Scientist: The target is beta-1-syntrophin from Apocrita, possibly a single domain: MKFNRDIFENIPRLVSSPARQNEAGSSSSGATQHAATFAVRVGTIDGVVTHHLRAETRRDLAAWARAIVQGCHAAAHSLREYTVRCTWQGKACQLVVNHEDGFALYVAGARGGGGNGVSPGSPPAPLWRRSFDKLKMSADDGARLLWLDFGGEDGEIELDLESCPKPIVFVLHNFLSAKIHRLGLSA

The starting minibinder is: MSKINIPKLLEAVEDKKNKKVYYFIHFKPPGKGGPSMYFNVTSDELQETIDDLEEDLKYLKEKGDEEFEDIIKVLEKALEIFKELKKLQ

In silico complex, binder last:
Amino acid sequence: MKFNRDIFENIPRLVSSPARQNEAGSSSSGATQHAATFAVRVGTIDGVVTHHLRAETRRDLAAWARAIVQGCHAAAHSLREYTVRCTWQGKACQLVVNHEDGFALYVAGARGGGGNGVSPGSPPAPLWRRSFDKLKMSADDGARLLWLDFGGEDGEIELDLESCPKPIVFVLHNFLSAKIHRLGLSA
Amino acid sequence: MSKINIPKLLEAVEDKKNKKVYYFIHFKPPGKGGPSMYFNVTSDELQETIDDLEEDLKYLKEKGDEEFEDIIKVLEKALEIFKELKKLQ
């Protein structure tokens, strides 16, 4: 939760407009309005929080937007894994997401909750894995449900997060945004 | 820079080496953040995606449930966008 909040405070949703025509609500006399406003949206457990920011010029807006997006991409790259509890097909589970390894679903407690003192054995097996590159669509209901569609026979997976889906949705968005950025650099 | 447009954002990245384009479409409502949906589709998958969306829309429209009206509108807009992209190939 705390780690997710730090990442999500830097996940921007940029409202770009060549001309922000409304008055910014500045305390000044409101003379020349070259200032541009933008919003940084953060997916929190309480929903989406919007931080409204003001840049003095459109050029400054563009510079701030680039810096925030680059920071979000850097945070996505440094995030080793994101986990969330969920229910899948009536089973208590833990979803693990990593932009390199993709998605893995485990029965709750399977990933090392057992200190049985027996030989190490095989690592716990997930109920399923899905490659991040195979994610074709995702959707959330804004309340508790998350849908992931991997296409083909892997199909659509419905997860009941039993809590707000926006934190994981924004994490997924940042992973995709970072992927788009890397593809643009390599192309 | 890519623009976020409510309820959607469309981004396209060309991979010239493999002759592919990656399309990313994101639909978000404004404000607190109700339901959202996004698509991650490559140019090679456009026709399959179109076919799948048409099938999904047919199913949802045949049910006639008012609960699906917002989802139908999002899917219709997505279908329109993918058909436009297909014409550019």

Colleague: All the structures and binding outcomes here are computed, not measured.

Scientist: The first step changes binder lysine 32 to aspartate and phenylalanine 39 to proline. Lys32 makes a backbone hydrogen bond with target Val48, and Phe39 rests against target Met137. What happens?

Colleague: The pair is predicted to be deleterious, and no reliable pose emerges. Proline may disrupt the binder's third strand, which pairs with the target's backbone.

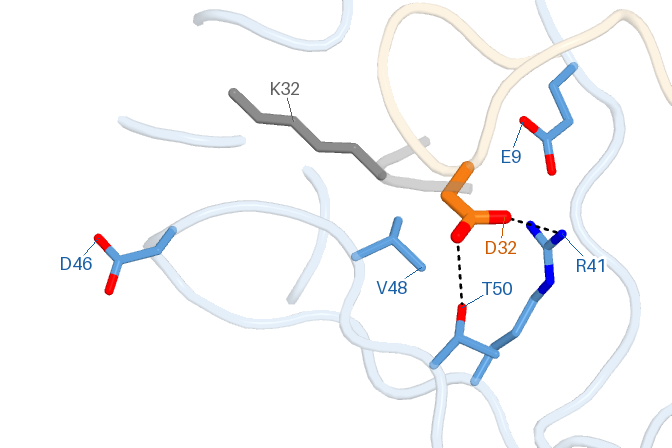
Binder lysine 32 to aspartate near target Arg41 and Val48, with the old side chain gray, the new orange and target residues blue. Each close-up shows one of several predicted models, with close polar atoms joined by dashes; the text goes by what most predictions agree on, which may be fewer bonds.

Scientist: What about phenylalanine 39 to isoleucine, beside target Met137, with glutamate 45 to phenylalanine? That first-helix glutamate forms a salt bridge with target Lys136.

Colleague: This scores below the start, without a dependable pose. Phenylalanine cannot form that bridge, which may contribute.

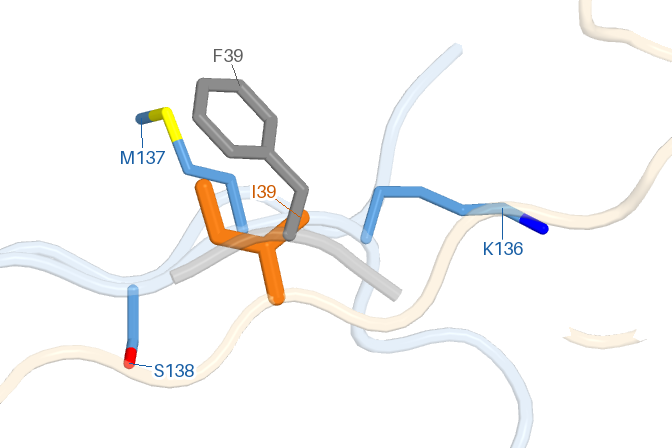
Binder phenylalanine 39 to isoleucine, overlaid on the earlier pose, near target Lys136 and Met137.

Scientist: And valine 13 to methionine with methionine 37 to tyrosine? Val13 touches target Ile180 and Leu183, while Met37 touches target Met137 and Ala139.

Colleague: The step is predicted to be neutral, so the start stays. Binder Met13 keeps only the Ile180 contact, and Tyr37 keeps both partners, suggesting that a ring can supply similar packing.

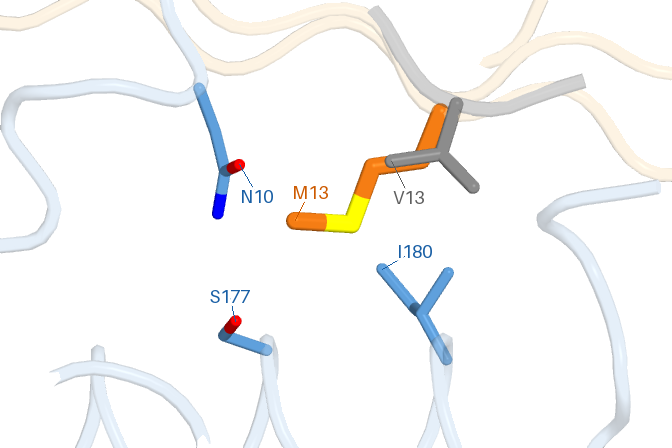
Binder valine 13 to methionine near target Ser177 and Ile180, with the old binder overlaid on the new pose.

Scientist: Next come glycine 34 to aspartate and methionine 37 to glutamate. The loop glycine's backbone bonds to target Lys166, and the methionine covers target Met137 and Ala139.

Colleague: It is a predicted loss, with no trustworthy placement. Charge may suit that nonpolar patch poorly, or the loop may need glycine's flexibility.

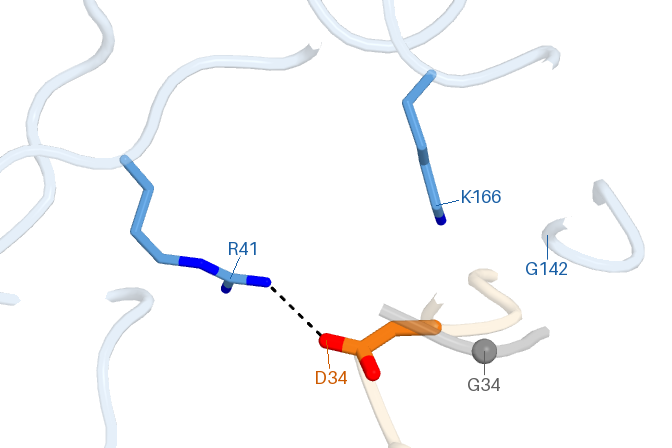
Binder glycine 34 to aspartate near target Gly142 and Lys166.

Scientist: In the same loop, what about glycine 31 to aspartate and glycine 33 to asparagine? Both only graze the target around Val48.

Colleague: The pair is predicted to be beneficial and becomes the best design so far. The pose shifts, and binder Asn33 bonds to the backbone of target Val48 as binder Lys32 loses its bond there. The new bond may help, while Asp31 finds no lasting partner.

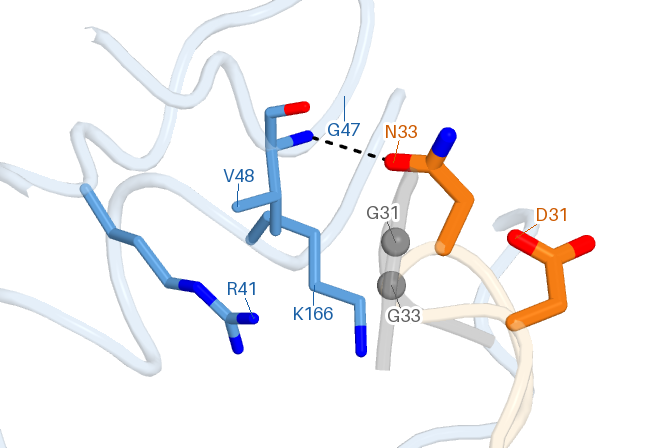
Binder glycine 33 to asparagine and glycine 31 to aspartate near target Arg41 and Val48.

Scientist: From there, take leucine 9 to isoleucine and serine 36 to proline. Leu9 has no stable contact, while Ser36 bonds to target Asp140 through backbone and side chain.

Colleague: That brings a large predicted loss and no reliable pose. Proline lacks both the amide hydrogen and the hydroxyl, so it probably breaks the pairing.

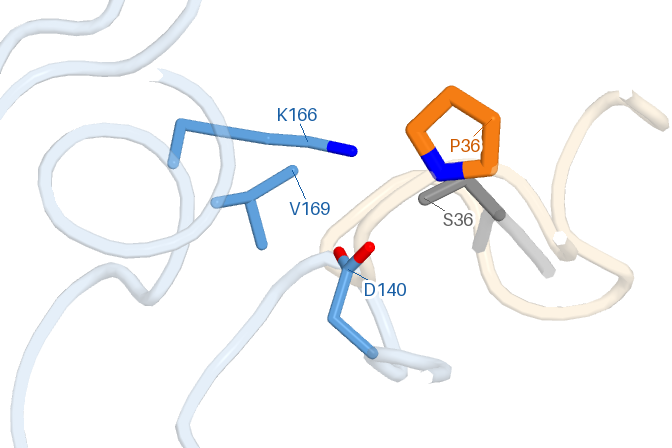
Binder serine 36 to proline, overlaid on the earlier pose, near target Asp140 and Lys166.

Scientist: How about histidine 26 to phenylalanine and tyrosine 38 to phenylalanine? His26 brushes target His173, and Tyr38 pairs backbones with target Ser138.

Colleague: This is computed to be favorable, and both are kept. Binder Phe38 retains the pairing and nestles against target Leu135, Leu172 and Leu176, while binder Phe26 has no steady contact. Shedding the hydroxyl may suit those leucines, though neither substitution is tested alone.

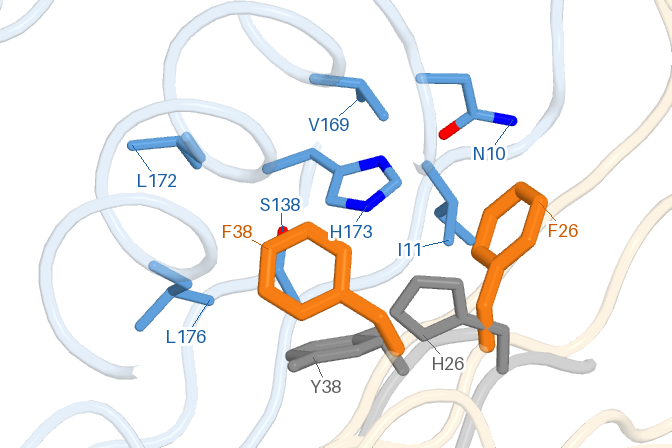
Binder tyrosine 38 to phenylalanine and histidine 26 to phenylalanine near target Leu172, His173 and Leu176.

Scientist: Then tyrosine 22 to arginine with methionine 37 to histidine? The second-strand tyrosine lies on target Leu183, the methionine on target Met137 and Ala139.

Colleague: It scores far below the best design so far. Arg22 only skims the target helix, and His37 loses target Met137. Reduced nonpolar packing at both sites is a plausible cause.

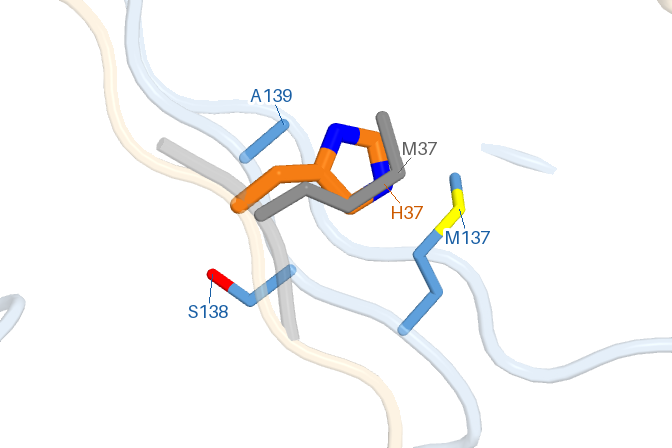
Binder methionine 37 to histidine near target Met137 and Ala139.

Scientist: What of valine 13 to alanine and methionine 37 to glutamine? The valine meets target Ile180, and the methionine has the same partners.

Colleague: By the model, this is less likely to bind. Both positions keep those contacts, but binder Asp52 loses a salt bridge to target Lys136. That, or glutamine's polarity, may matter.

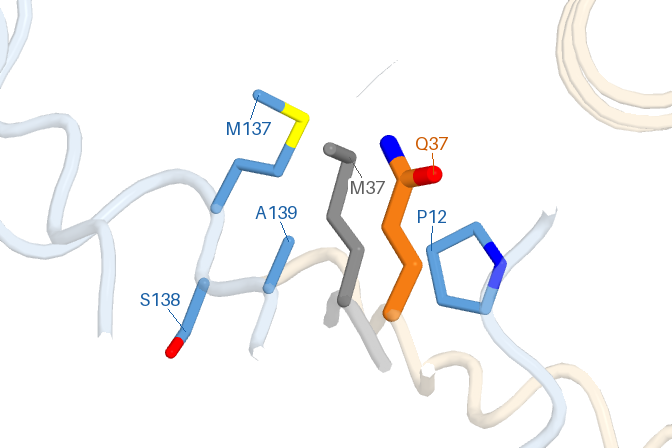
Binder methionine 37 to glutamine near target Met137 and Ala139.

Scientist: Consider phenylalanine 38 to threonine with glutamate 48 to tyrosine. The ring sits among the target's leucines, and the glutamate pairs with target Lys136.

Colleague: The score is about level, and neither is kept. Thr38 holds only its backbone bond, and Tyr48 has no steady partner. New contacts in the shifted pose, including a bridge from binder Glu11 to target Arg5, may compensate.

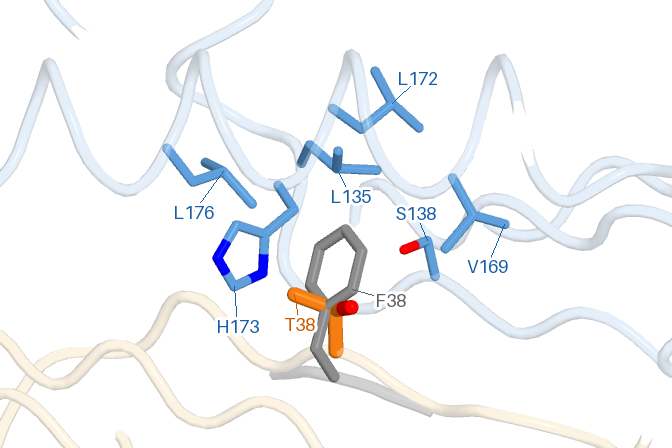
Binder phenylalanine 38 to threonine near target Leu135, Ser138 and Leu176.

Scientist: And leucine 10 to alanine with glycine 34 to aspartate? They contact target Ile11 and Lys166, respectively.

Colleague: That is computed to be unfavorable. Ala10 loses its contact, and although Asp34 keeps the backbone bond, binder Asn33 releases target Val48. Lost packing or a rearranged loop could be responsible.

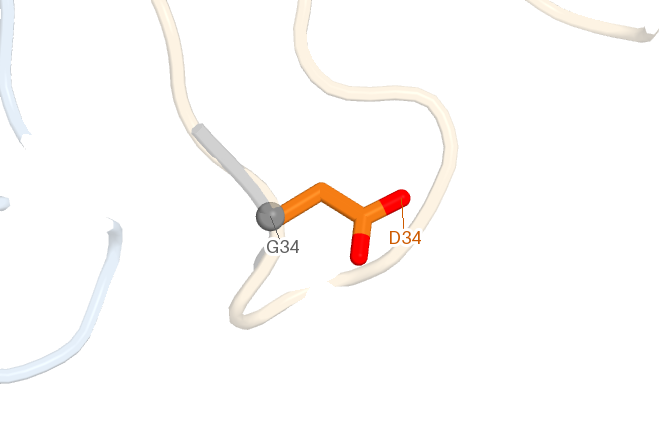
Binder glycine 34 to aspartate, with no target residue near enough to draw.

Scientist: Next are glutamate 11 to aspartate and serine 36 to asparagine. Glu11 bridges to target Arg13 and touches target Ile180, while Ser36 bonds to target Asp140.

Colleague: They are predicted to be neutral and are not retained. The shorter Asp11 loses the bridge. Asn36 keeps the backbone pairing and reaches target Lys166, Val169 and His173, perhaps offsetting that.

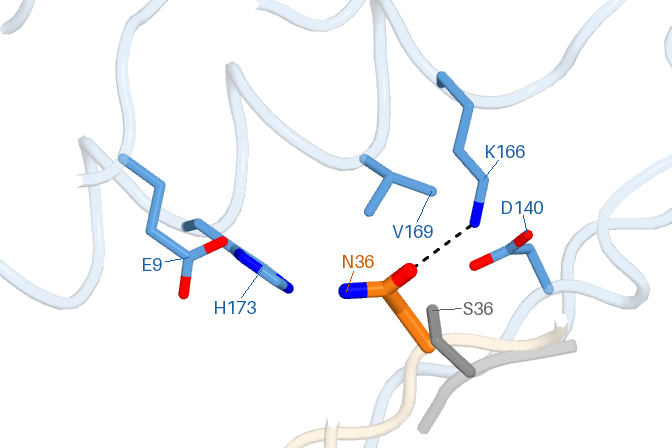
Binder serine 36 to asparagine near target Asp140, Lys166 and His173.

Scientist: What about valine 13 to glutamate and isoleucine 71 to arginine? Val13 touches target Ile180, and Ile71, in the binder's second helix, has no regular partner.

Colleague: This is a predicted gain, and both carry forward. Glu13 lies against target Ile180 and Gly184, while binder Arg71 and Glu45 form salt bridges with target Glu156 and Lys136, respectively. Charge pairing may explain it, though binder Asp52 loses its own bridge.

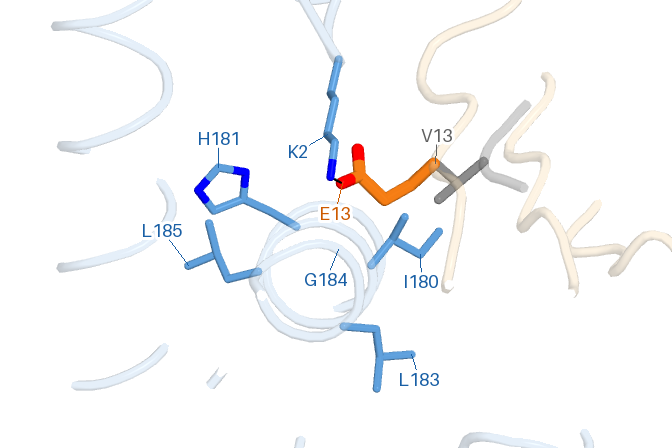
Binder valine 13 to glutamate near target Ile180 and Gly184.

Scientist: Now aspartate 15 to asparagine and lysine 28 to glutamine? Asp15 grazes target Leu183, and Lys28 lies against the similarly charged target Arg41.

Colleague: It scores below the best design so far. Both new residues largely disengage, and binder Lys32 approaches Arg41 instead. Binder Glu13 and Tyr22 also leave target Ile180, so lost packing may outweigh any relief from repulsion.

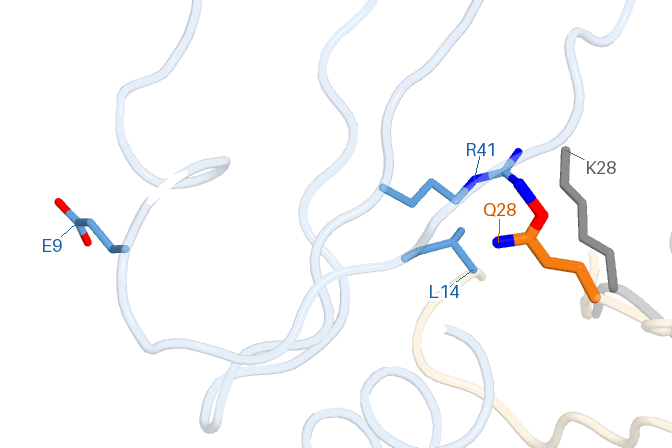
Binder lysine 28 to glutamine near target Glu9 and Arg41.

Scientist: How do leucine 9 to phenylalanine and tyrosine 22 to aspartate fare? Leu9 brushes target Asn4, and Tyr22 covers target Ile180 and Leu183.

Colleague: They are predicted to be strongly deleterious. Phe9 finds no stable partner, and Asp22 scarcely reaches Ile180. A short, charged side chain probably cannot replace the ring on this nonpolar surface.

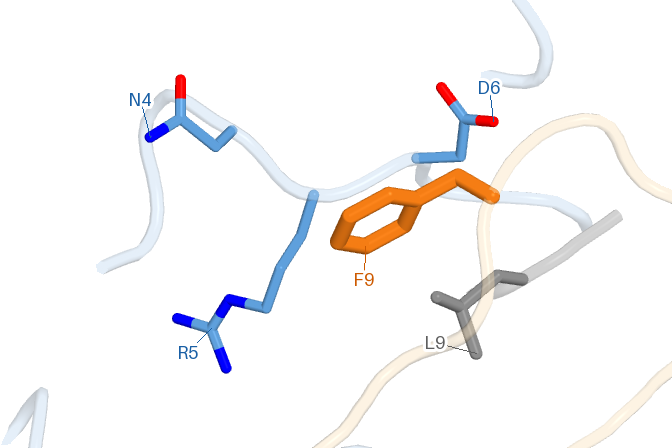
Binder leucine 9 to phenylalanine near target Asn4 and Arg5.

Scientist: And asparagine 33 to tryptophan with serine 36 to aspartate? They hydrogen-bond to target Val48 and Asp140, respectively.

Colleague: Binding is far less likely, by the model. Trp33 trades its bond for contact with target Asp46 and Gly47. Asp36 bridges to target Lys166 but sits beside Asp140, so repulsion may compound the lost bond.

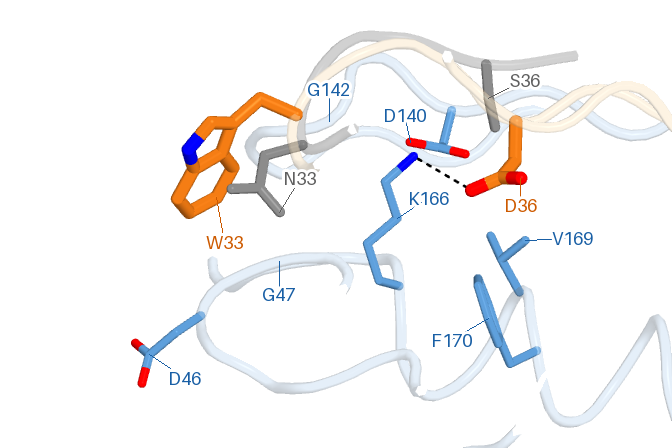
Binder serine 36 to aspartate and asparagine 33 to tryptophan near target Asp46, Asp140 and Lys166.

Scientist: Then aspartate 15 to phenylalanine and phenylalanine 24 to aspartate? Asp15 skims target Leu183, while Phe24 presses against target His173 and Leu176.

Colleague: The predicted loss is large. Phe15 reaches target Ile180, and Asp24 bonds to His173 but loses Leu176. A polar bond seems a poor exchange for aromatic packing here.

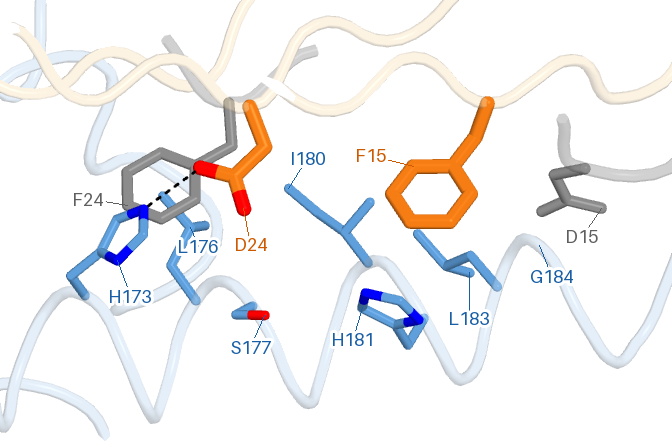
Binder phenylalanine 24 to aspartate and aspartate 15 to phenylalanine near target His173, Leu176 and Ile180.

Scientist: What about tyrosine 22 to valine with serine 36 to asparagine? The tyrosine rests on target Ile180 and Leu183, and the serine bonds to target Asp140.

Colleague: This is computed to be highly unfavorable. Val22 loses steady contact, while Asn36 preserves the backbone pairing. Since Asn36 appears in an earlier neutral step, the missing ring is the likelier cause.

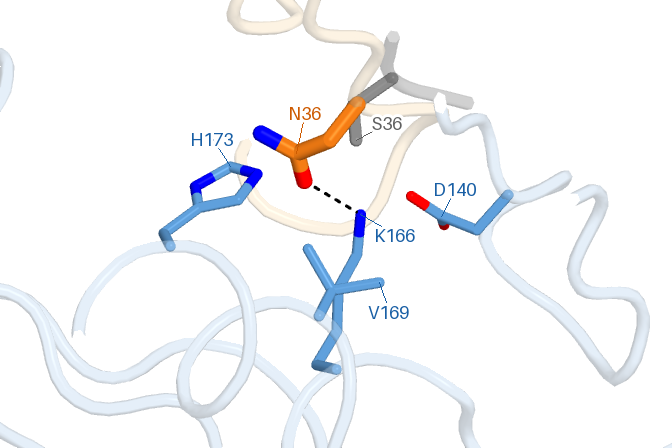
Binder serine 36 to asparagine near target Asp140, Lys166 and Val169.

Scientist: Which design is best overall?

Colleague: The one combining Glu13, Phe26, Asp31, Asn33, Phe38 and Arg71. It scores far above the start, with a confidently predicted interface: MSKINIPKLLEAEEDKKNKKVYYFIFFKPPDKNGPSMFFNVTSDELQETIDDLEEDLKYLKEKGDEEFEDRIKVLEKALEIFKELKKLQ

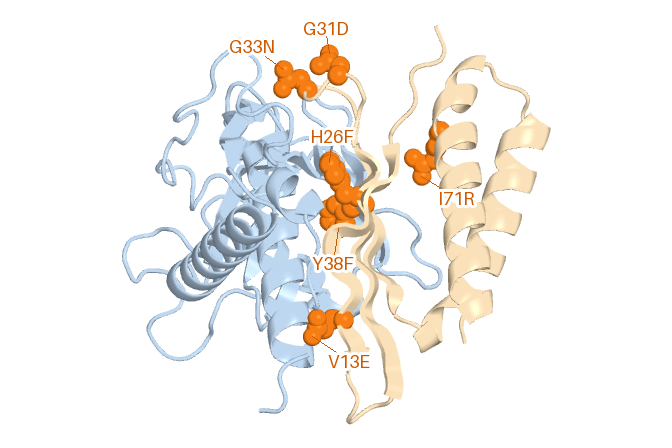
The final complex, with the target pale blue, the binder pale orange and substituted side chains as orange spheres.

Scientist: So what does this target want from a binder?

Colleague: The predictions favor a strand whose residues 36, 38 and 40 pair with the backbone of target Asp140, Ser138 and Lys136. Alongside it, they favor aromatic binder residues at 22, 24 and 38 against the target helix from Leu172 to Leu183, although threonine at 38 is tolerated in one pair.

They also favor an uncharged polar residue at binder position 36, a large, mostly nonpolar one at 37, and Asn33 and Gly34 in the loop. Binder Glu45 and Arg71 complement the charges of target Lys136 and Glu156.

Because substitutions come in pairs, individual roles are inferred. Still, the predictions argue against proline in the pairing strand, acidic residues at binder positions 22, 24, 34, 36 and 37, and removing the ring at 22.